An exposed beta strand is an awkward thing to bind. Its backbone needs hydrogen-bond partners in exact register, while the side chains around it may call for grease in one spot and charge in the next. This site, on a DEAD/DEAH box helicase family protein from an unclassified Streptomyces, offers two such strands, flanked by hydrophobic helix surfaces and dotted with arginine and lysine.

The target sequence, possibly just one domain of the protein: MATTTRLRPAATAPASASRLKTRLRGGQQIAVDTSASSFIEGYRRVSVYMATGTGKTLVALHIVQETAPEGASLVAVPSLRLLEQTAAKWHSEGRPGRYLGVCSSDQPADPYLAGILTMVDTADDLAQQAADAQGPLNVFCTYNSLDKVVEAHRDFHLPRWDVVVVAR

The starting design, an 88-residue minibinder: MKPKIIIIEEEEEDEEFTEEEEEEMKEEAEEVFEKLEEKIKELVDDPPEDFKFGELTPNTFSLISGGEVTIFKSVELALNFLKKLLNQ

Predicted starting complex, target first:
Amino acid sequence: MATTTRLRPAATAPASASRLKTRLRGGQQIAVDTSASSFIEGYRRVSVYMATGTGKTLVALHIVQETAPEGASLVAVPSLRLLEQTAAKWHSEGRPGRYLGVCSSDQPADPYLAGILTMVDTADDLAQQAADAQGPLNVFCTYNSLDKVVEAHRDFHLPRWDVVVVAR
Amino acid sequence: MKPKIIIIEEEEEDEEFTEEEEEEMKEEAEEVFEKLEEKIKELVDDPPEDFKFGELTPNTFSLISGGEVTIFKSVELALNFLKKLLNQ
């Protein structure tokens, strides 16, 4: 029935990327602006190549918040450590909505994420938690667990993403 | 509507370069890109309209290829990517 239904934002949620805590520096902001403009022009895929340690998590967050402030985002990462670091950074910066992590662990190790990031390890549970979310949806998934996201779409009616981020 | 797809790559950049070295890398990147254009022209009569490389602002470069936009936050990253593409 509603496999393509987008999650609705909360009626009182702020609507602007300018609400994020950290203001980007010039080159970072240019990458964000170019990405957003490219999506407006009709491109659907943008790659950003950056030096290690120069803020890829923050750049990705700003692109997502600028281009899908109320939307559902999937963030694919290579490891549980990066999953938790990314989720913690996005939340502390003020990205609104529900935070879900897809991995085999049942609780986050980072104490900041206690009560913030819900870990799921099956496609059924992912789809149920996503359906119960109010407002924007933020799902962080290790590469090893992406098959559960695919299964959730196929078998449990997980809705479409507005933005997919692949962090390499 | 199709989702927006963002790919974020981090690569090691272990050396600091002088302005002269950066300018040499820009010239080399332009030369590598020109070689890529020539290869494409030899394969088809009309090269793809979406094949462009250039500097957006100091130290930020874009490559448009195959309906995708790739943004590089340094000339070293751009040059290394273009060299890999030329050698395919």
């Amino acid at each position: 029935m509603a496999t393509t239904t987008r999650l609705r934002p909360a009626a009182t949620a702020p609507a602007s990327a300018s609400r994020l805590k950290t203001r980007l520096r010039g080159g970072q902001q240019i990458a964000v602006d170019t990405s957003a403009s490219s999506f407006i022009e009709g491109y659907r895929r943008v790659s950003v190549y950056m030096a290690t340690g120069t803020g890829k998590t923050l750049v990705a967050l700003h692109i997502v918040q600028e281009t899908a402030p109320e939307g559902a985002s999937l963030v694919a990462v290579p490891s549980l450590r990066l999953l938790e670091q990314t989720a913690a950074k996005w939340h502390s910066e003020g990205r609104p909505g529900r935070y879900l992590g897809v991995c085999s662990s049942d609780q986050p190790a980072d104490p900041y994420l206690a009560g913030i990031l819900t870990m799921v390890d099956t496609a059924d549970d992912l789809a149920q938690q996503a359906a119960d979310a109010q407002g924007p949806l933020n799902v962080f998934c290790t590469y090893n667990s992406l098959d559960k996201v695919v299964e959730a779409h196929r078998d449990f009616h997980l809705p479409r993403w507005d933005v997919v981020v692949v962090a390499r | 509507m199709k989702p927006k797809i963002i790919i974020i790559e981090e690569e090691e950049e272990d050396e600091e370069f002088t302005e002269e070295e950066e300018e040499e890398m820009k010239e080399e990147a332009e030369e590598v890109f020109e070689k890529l254009e020539e290869k494409i022209k030899e394969l088809v009569d009309d090269p793809p309209e979406d094949f462009k490389f250039g500097e957006l602002t100091p130290n930020t470069f874009s490559l448009i290829s195959g309906g995708e936009v790739t943004i590089f936050k340094s000339v070293e990253l751009a040059l290394n990517f273009l060299k890999k593409l030329l050698n395919q």

All structures and binding effects described here are computed predictions, not measurements.

The binder's first strand slots between the target's two, pairing with Arg44 through Thr52 on one side and Asp162 through Arg168 on the other. Its fourth strand also makes backbone bonds, to the target's Arg45, Ser47 and Tyr49. Each mutant is made from the best design so far, called the parent. Edits are always in the binder, and three-letter residue names refer to the target unless marked as the binder's.

## Mutant 1: positions 2, 10 and 69

The edits are lysine 2 to leucine, glutamate 10 to aspartate and valine 69 to threonine. In silico, affinity is on par with the parent.

The leucine still lies against Arg44 but loses a backbone hydrogen bond to it. The aspartate gives up Ala51 and a hydrogen bond to the Gly53 backbone, gaining a salt bridge with Lys56. The threonine trades contact with Tyr43 for a hydrogen bond to Ser38. These exchanges may cancel, and none is kept.

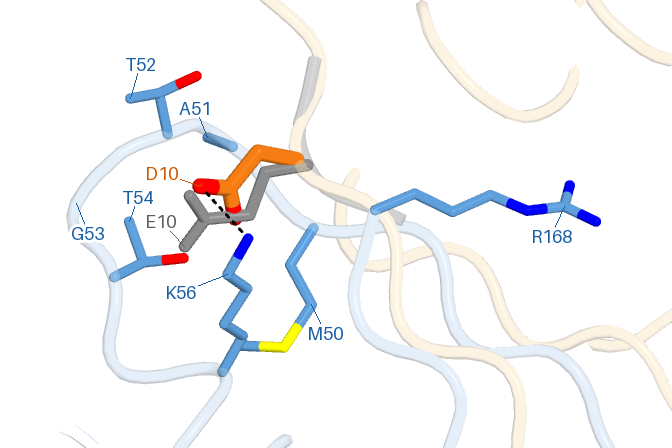
Glutamate 10 to aspartate near the target's Thr52, Gly53 and Lys56, with the old side chain gray, the new one orange and target residues blue. Throughout, dashed lines are the polar contacts of just the one model drawn; the text follows the consensus of the predictions, so the two can differ.

## Mutant 2: position 57

Threonine 57 to proline, modelled against the target, brings a gain in affinity and becomes the parent.

This second-strand residue rests on Ile30 as threonine but only grazes it as proline, so its own contacts do not explain the gain. Elsewhere, binder Pro58 reaches Ile30, binder Asp50 hydrogen-bonds to Tyr43, and binder Val69 meets Ser38. Proline restricts the backbone and may hold the surrounding structure in a better position.

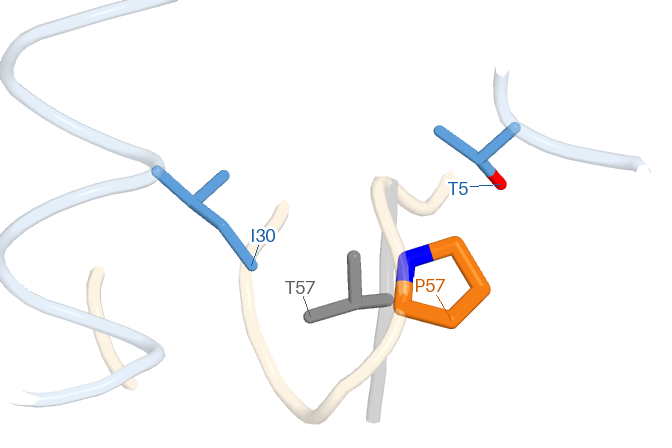
Threonine 57 to proline, with the target's Thr5 and Ile30.

## Mutant 3: position 9

For glutamate 9 to tyrosine, predicted affinity holds steady.

This first-strand glutamate lies against Tyr49 and forms a salt bridge with Arg168. Tyrosine keeps both neighbors and the backbone pairing, loses the bridge and adds Ser47. The ring's broader surface plausibly makes up for the missing charge. The parent is unchanged.

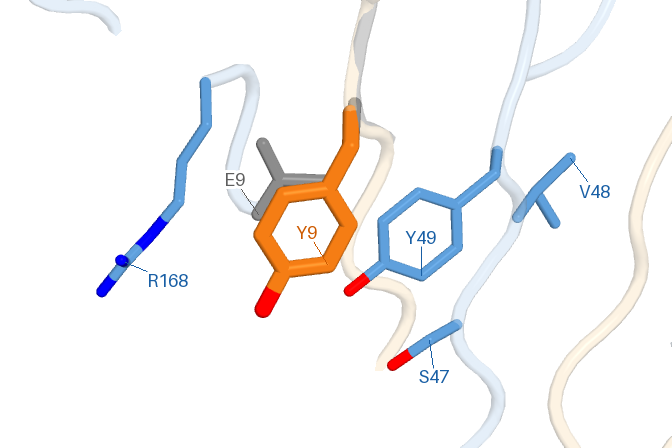
Glutamate 9 to tyrosine beside the target's Ser47, Tyr49 and Arg168.

## Mutant 4: positions 8 and 73

When isoleucine 8 to methionine and lysine 73 to leucine enter the parent, predicted binding improves greatly. Both are carried forward.

Binder position 8 points from the first strand toward Val48, Lys56 and Ala60. The longer, more flexible methionine keeps these contacts, leaves Met50 and reaches Val59. In the loop after the fourth strand, leucine touches Gly27, Gln28 and Met50 just as lysine does, but without a charge.

A better fit at 8 or a more hydrophobic partner for Met50 could be responsible, and this mutant cannot separate them. The gain comes even though binder Glu10 loses its bond to Gly53, binder Pro58 leaves Ile30 and binder Ile71 leaves Val48.

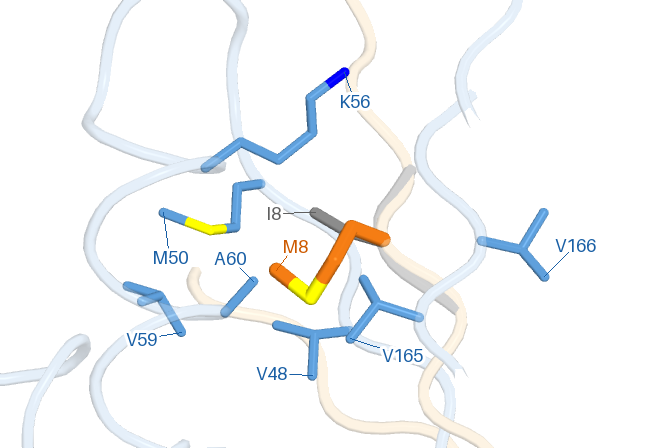
Isoleucine 8 to methionine among the target's Val48, Lys56, Val59 and Ala60.

## Mutant 5: position 7

The edit is isoleucine 7 to threonine. In silico, affinity matches that of the parent, which stays.

Threonine preserves the backbone bonds to Val46 and Val48 and the contact with Ser47, but drops Arg168. Both side chains are beta-branched and suit a strand, which may matter more here than hydrophobicity.

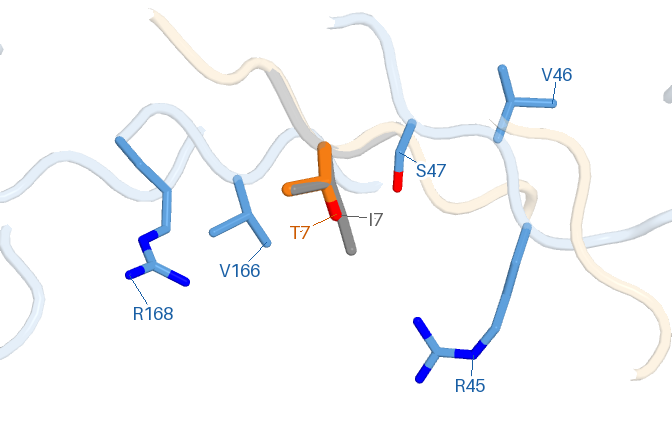
Isoleucine 7 to threonine near the target's Val46, Ser47 and Arg168.

## Mutant 6: position 10

Glutamate 10 to leucine, modelled against the target, shows a loss in affinity and is dropped.

In the parent, this glutamate near the end of the first strand forms a salt bridge with Lys56. Leucine still touches Thr52 and Lys56 and adds Met50, but cannot pair with the charge. The acid seems worth more than the extra packing, consistent with aspartate being tolerated in mutant 1.

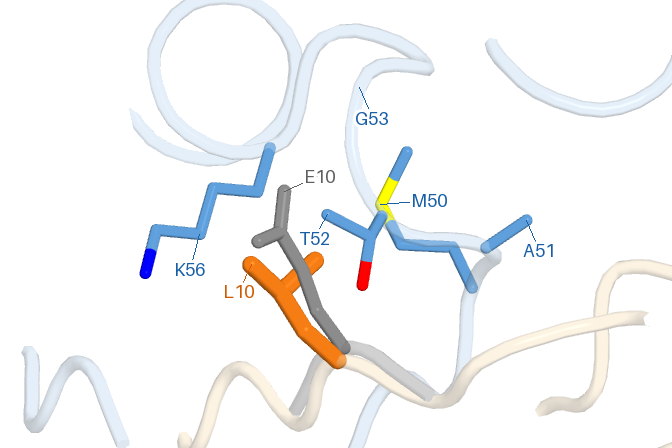
Glutamate 10 to leucine beside the target's Met50, Thr52 and Lys56.

## Mutant 7: positions 12 and 73

For glutamate 12 to arginine with leucine 73 to tyrosine, predicted affinity declines sharply. Neither is kept.

Binder loop position 12 only brushes Thr52 with either side chain. The tyrosine retains leucine's contacts and adds Thr54, so lost contacts do not explain the decline. The ring may crowd the space by Gly27 and Met50, or the charge reversal may be unwelcome near a basic site.

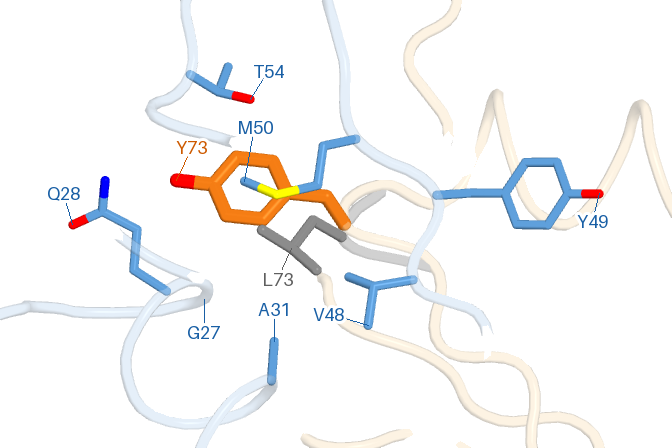
Leucine 73 to tyrosine among the target's Gly27, Gln28, Met50 and Thr54.

## Mutant 8: position 9 again

When glutamate 9 to tyrosine is introduced into the current parent, predicted binding is essentially unchanged.

The trade is the same as before, with the Arg168 salt bridge lost and contact with Ser47 gained. Having methionine next door in the binder does not appear to shift the balance, and glutamate stays.

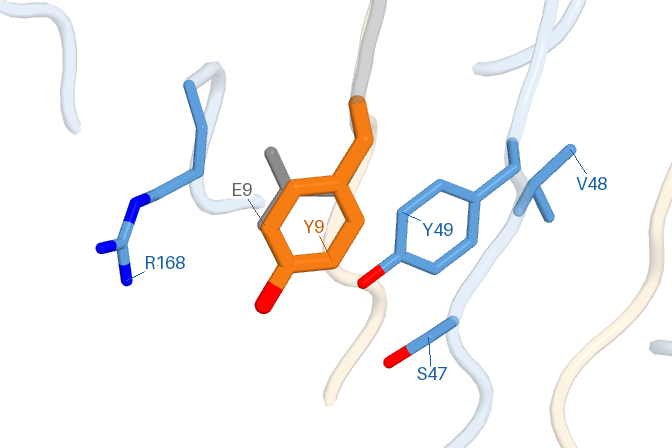
Glutamate 9 to tyrosine, with the target's Ser47, Val48, Tyr49 and Arg168.

## Mutant 9: position 5

With isoleucine 5 to threonine, computed affinity is level with the parent.

Either residue lies against Arg45 and pairs its backbone with Arg44 and Val46. This first-strand position apparently has no need for isoleucine's full hydrophobic bulk. The edit is not adopted.

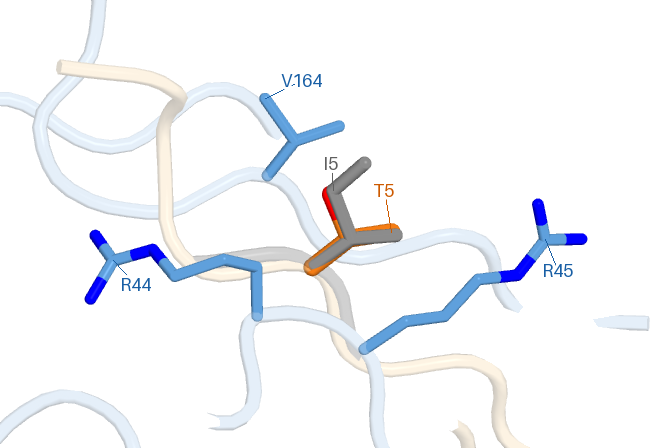
Isoleucine 5 to threonine near the target's Arg44, Arg45 and Val164.

## Mutant 10: position 7 again

Isoleucine 7 to valine, modelled against the target, gives no change in affinity, and the parent stands.

Like threonine, valine keeps the strand pairing and Ser47 while losing Arg168. Since polar and nonpolar replacements behave alike, that contact with Arg168 probably contributes little.

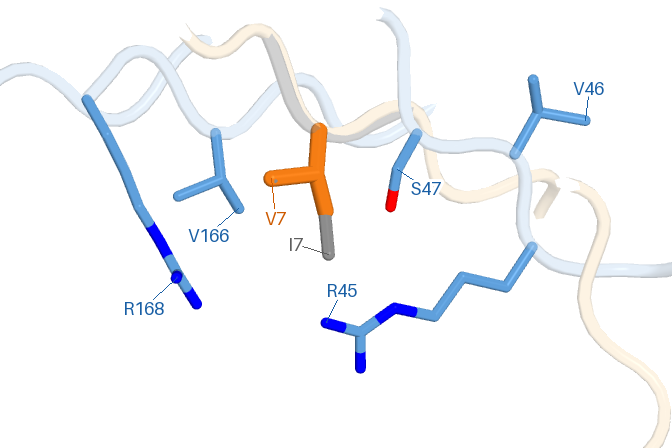
Isoleucine 7 to valine beside the target's Val46, Ser47 and Arg168.

## Mutant 11: position 68

For glutamate 68 to leucine, predicted affinity holds steady.

In this parent, the fourth-strand glutamate leans on Arg45 and hydrogen-bonds to Ser47. Leucine keeps Arg45 and replaces the hydrogen bond with nonpolar contact to Val46, seemingly an even exchange. Glutamate is retained.

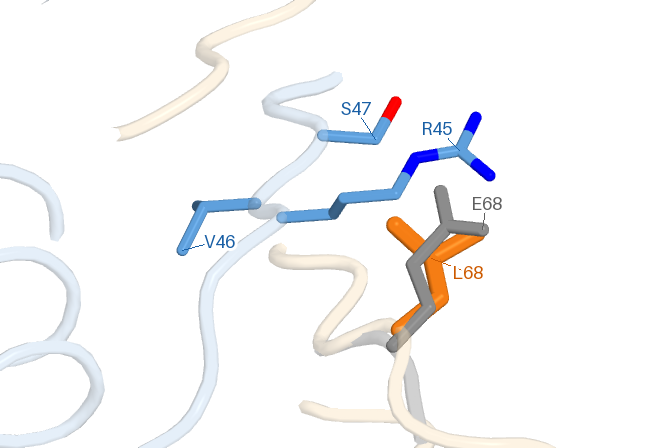
Glutamate 68 to leucine alongside the target's Arg45, Val46 and Ser47.

## Mutant 12: position 71

Putting isoleucine 71 to methionine into the parent leaves predicted binding much the same.

This fourth-strand side chain sits between the target's helix, at Ala31 and Thr34, and its strand, at Val46. Methionine also reaches Val48, and binder Ile6 picks up Val46. Isoleucine may already fill the space well enough, and it stays.

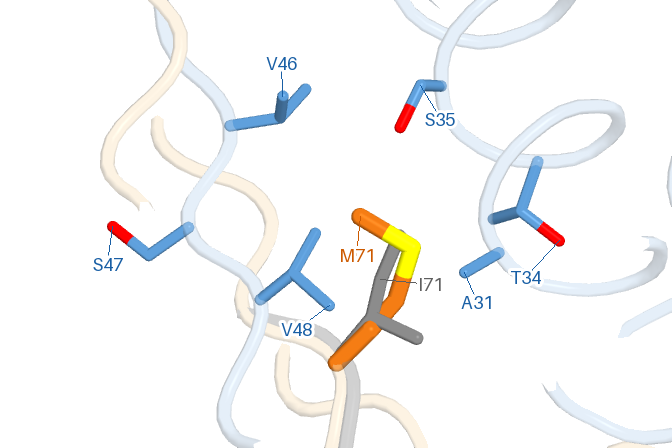
Isoleucine 71 to methionine among the target's Ala31, Thr34, Val46 and Val48.

## Mutant 13: positions 5, 11 and 56

The edits are isoleucine 5 to leucine, glutamate 11 to phenylalanine and leucine 56 to phenylalanine. In silico, affinity declines relative to the parent, and all are discarded.

Binder position 5 adds Val164, while position 11 keeps its backbone bonds and its contact with Tyr49. The visible loss is on the second strand, where leucine 56 covers Ile30 and Thr34 but phenylalanine hardly reaches Ile30. A poorly fitting ring is a reasonable suspect, though it is not tested alone.

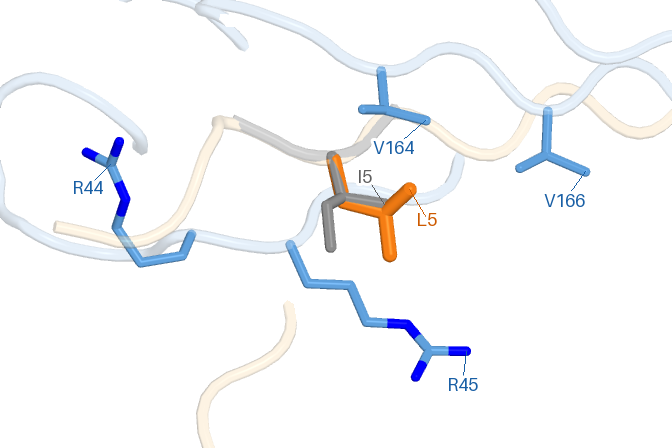
Isoleucine 5 to leucine near the target's Arg44, Arg45 and Val164.

## Mutant 14: positions 5 and 11

Isoleucine 5 to threonine plus glutamate 11 to glutamine, modelled against the target, yields no change in affinity.

Threonine again keeps isoleucine's contacts. Glutamine loses Tyr49 and a hydrogen bond to Thr52, while binder Lys4 gains a bond to the Thr67 backbone. The main-chain pairing with Met50 and Thr52 survives, which may be what counts at 11. The parent remains.

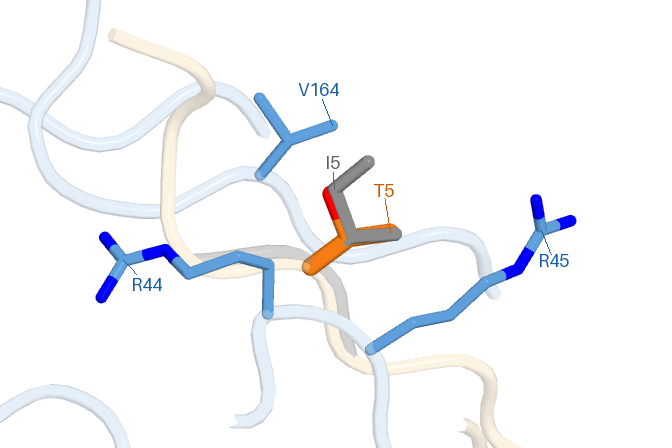
Isoleucine 5 to threonine, with the target's Arg44, Arg45 and Val164.

## Mutant 15: position 58

For proline 58 to glutamate, predicted affinity improves, making this the new parent.

The loop proline only skims Ile30, whereas glutamate settles against both Gly26 and Ile30. Binder Pro57 now meets Ile30 too, binder Thr60 meets Gly27, and binder Ile71 meets Ser35. No salt bridge appears, so the likely benefit is a closer fit along the target's helix.

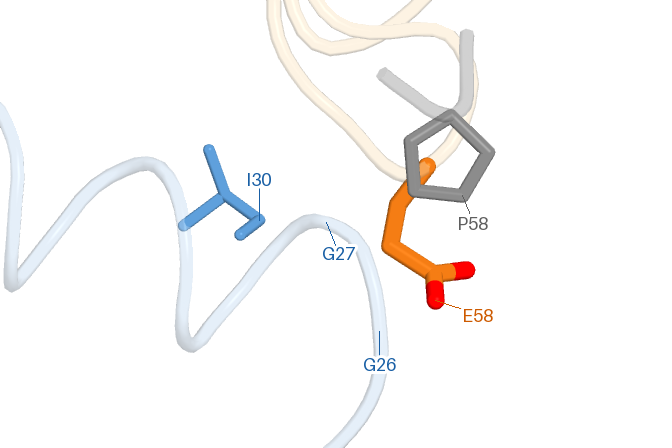
Proline 58 to glutamate beside the target's Gly26, Gly27 and Ile30.

## Mutant 16: positions 7, 43 and 70

When isoleucine 7 to threonine, leucine 43 to glutamate and threonine 70 to histidine are introduced, predicted binding improves. All three are carried forward.

On the fourth strand, histidine gives up Ser47 but hydrogen-bonds to Tyr49 as well as lying against it, and binder Leu77 also gains contact with that ring. The new threonine keeps isoleucine's contacts, this time including Arg168. Binder position 43, in the first helix, has no lasting contact with the target before or after.

Histidine is the tempting explanation, since the edit at 7 is neutral alone in mutant 5, but an indirect effect from 43 cannot be excluded.

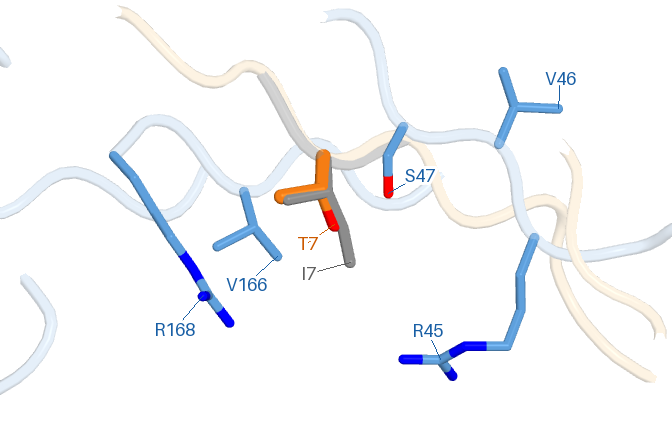
Isoleucine 7 to threonine, with the target's Val46, Ser47 and Arg168.

## Mutant 17: positions 5, 64 and 69

The edits are isoleucine 5 to methionine, isoleucine 64 to alanine and valine 69 to isoleucine. In silico, affinity falls far below the parent's, and none is kept.

In the parent, binder position 5 lies on Arg45, while 64 and 69 both touch Tyr43, with 69 also meeting Ser38. The mutant cannot be placed reliably on the target, so its contacts are unknown. Disrupted packing around Tyr43 is possible, as is a cost to losing beta-branching at 5.

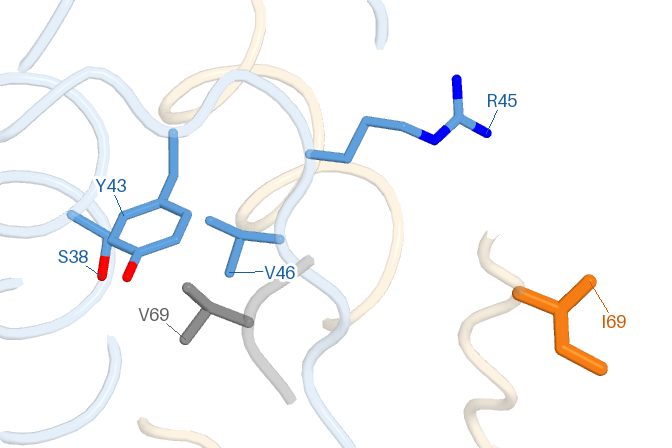
Valine 69 to isoleucine, with the mutant laid onto the parent's pose near the target's Ser38, Tyr43 and Arg45.

## Mutant 18: position 68 again

Glutamate 68 to aspartate, modelled against the target, makes no difference to affinity and is not adopted.

The parent's glutamate now forms a salt bridge with Arg45 as well as resting on it. The shorter aspartate keeps only the bridge. Given that leucine is also tolerated, neither length nor charge looks critical here.

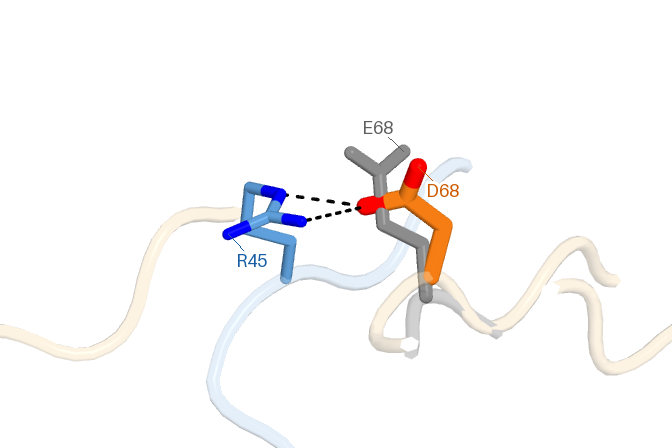
Glutamate 68 to aspartate beside the target's Arg45.

## The resulting design

The best design is mutant 16, predicted to bind far better than the start and with a confidently modelled interface. It carries isoleucine 7 to threonine, isoleucine 8 to methionine, leucine 43 to glutamate, threonine 57 to proline, proline 58 to glutamate, threonine 70 to histidine and lysine 73 to leucine.

Its sequence: MKPKIITMEEEEEDEEFTEEEEEEMKEEAEEVFEKLEEKIKEEVDDPPEDFKFGELPENTFSLISGGEVHIFLSVELALNFLKKLLNQ

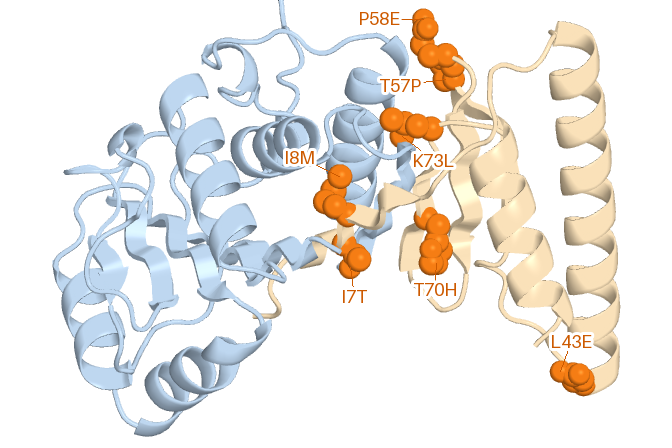
The whole final complex, with the target pale blue, the binder pale orange and side chains that differ from the start as orange spheres.

## What this target wants

The predictions favor a binder built on backbone pairing, through positions 4 to 11 and again at 69, 71 and 73. Hydrophobic side chains anchor that framework: isoleucine at 6 against Phe39 and Ile63, isoleucine or methionine at 71, and above all the combination of methionine at 8 and leucine at 73. An acid is preferred at 10, facing Lys56.

Around that core, the models favor leucine, proline and glutamate at binder positions 56 to 58, along Ile30. Histidine at 70 appears to suit Tyr49, though its benefit is seen only alongside other edits. Positions 5 and 7 accept smaller beta-branched residues, and 9 and 68 can each give up their charge.

The clearest thing to avoid is replacing the acid at 10 with a hydrophobic residue such as leucine. Combined edits also suggest caution, with less certain blame, about aromatic rings at 11, 56 and 73, arginine at 12, leucine or methionine at 5, and disturbing the binder's 64 and 69 where they meet the target's Tyr43.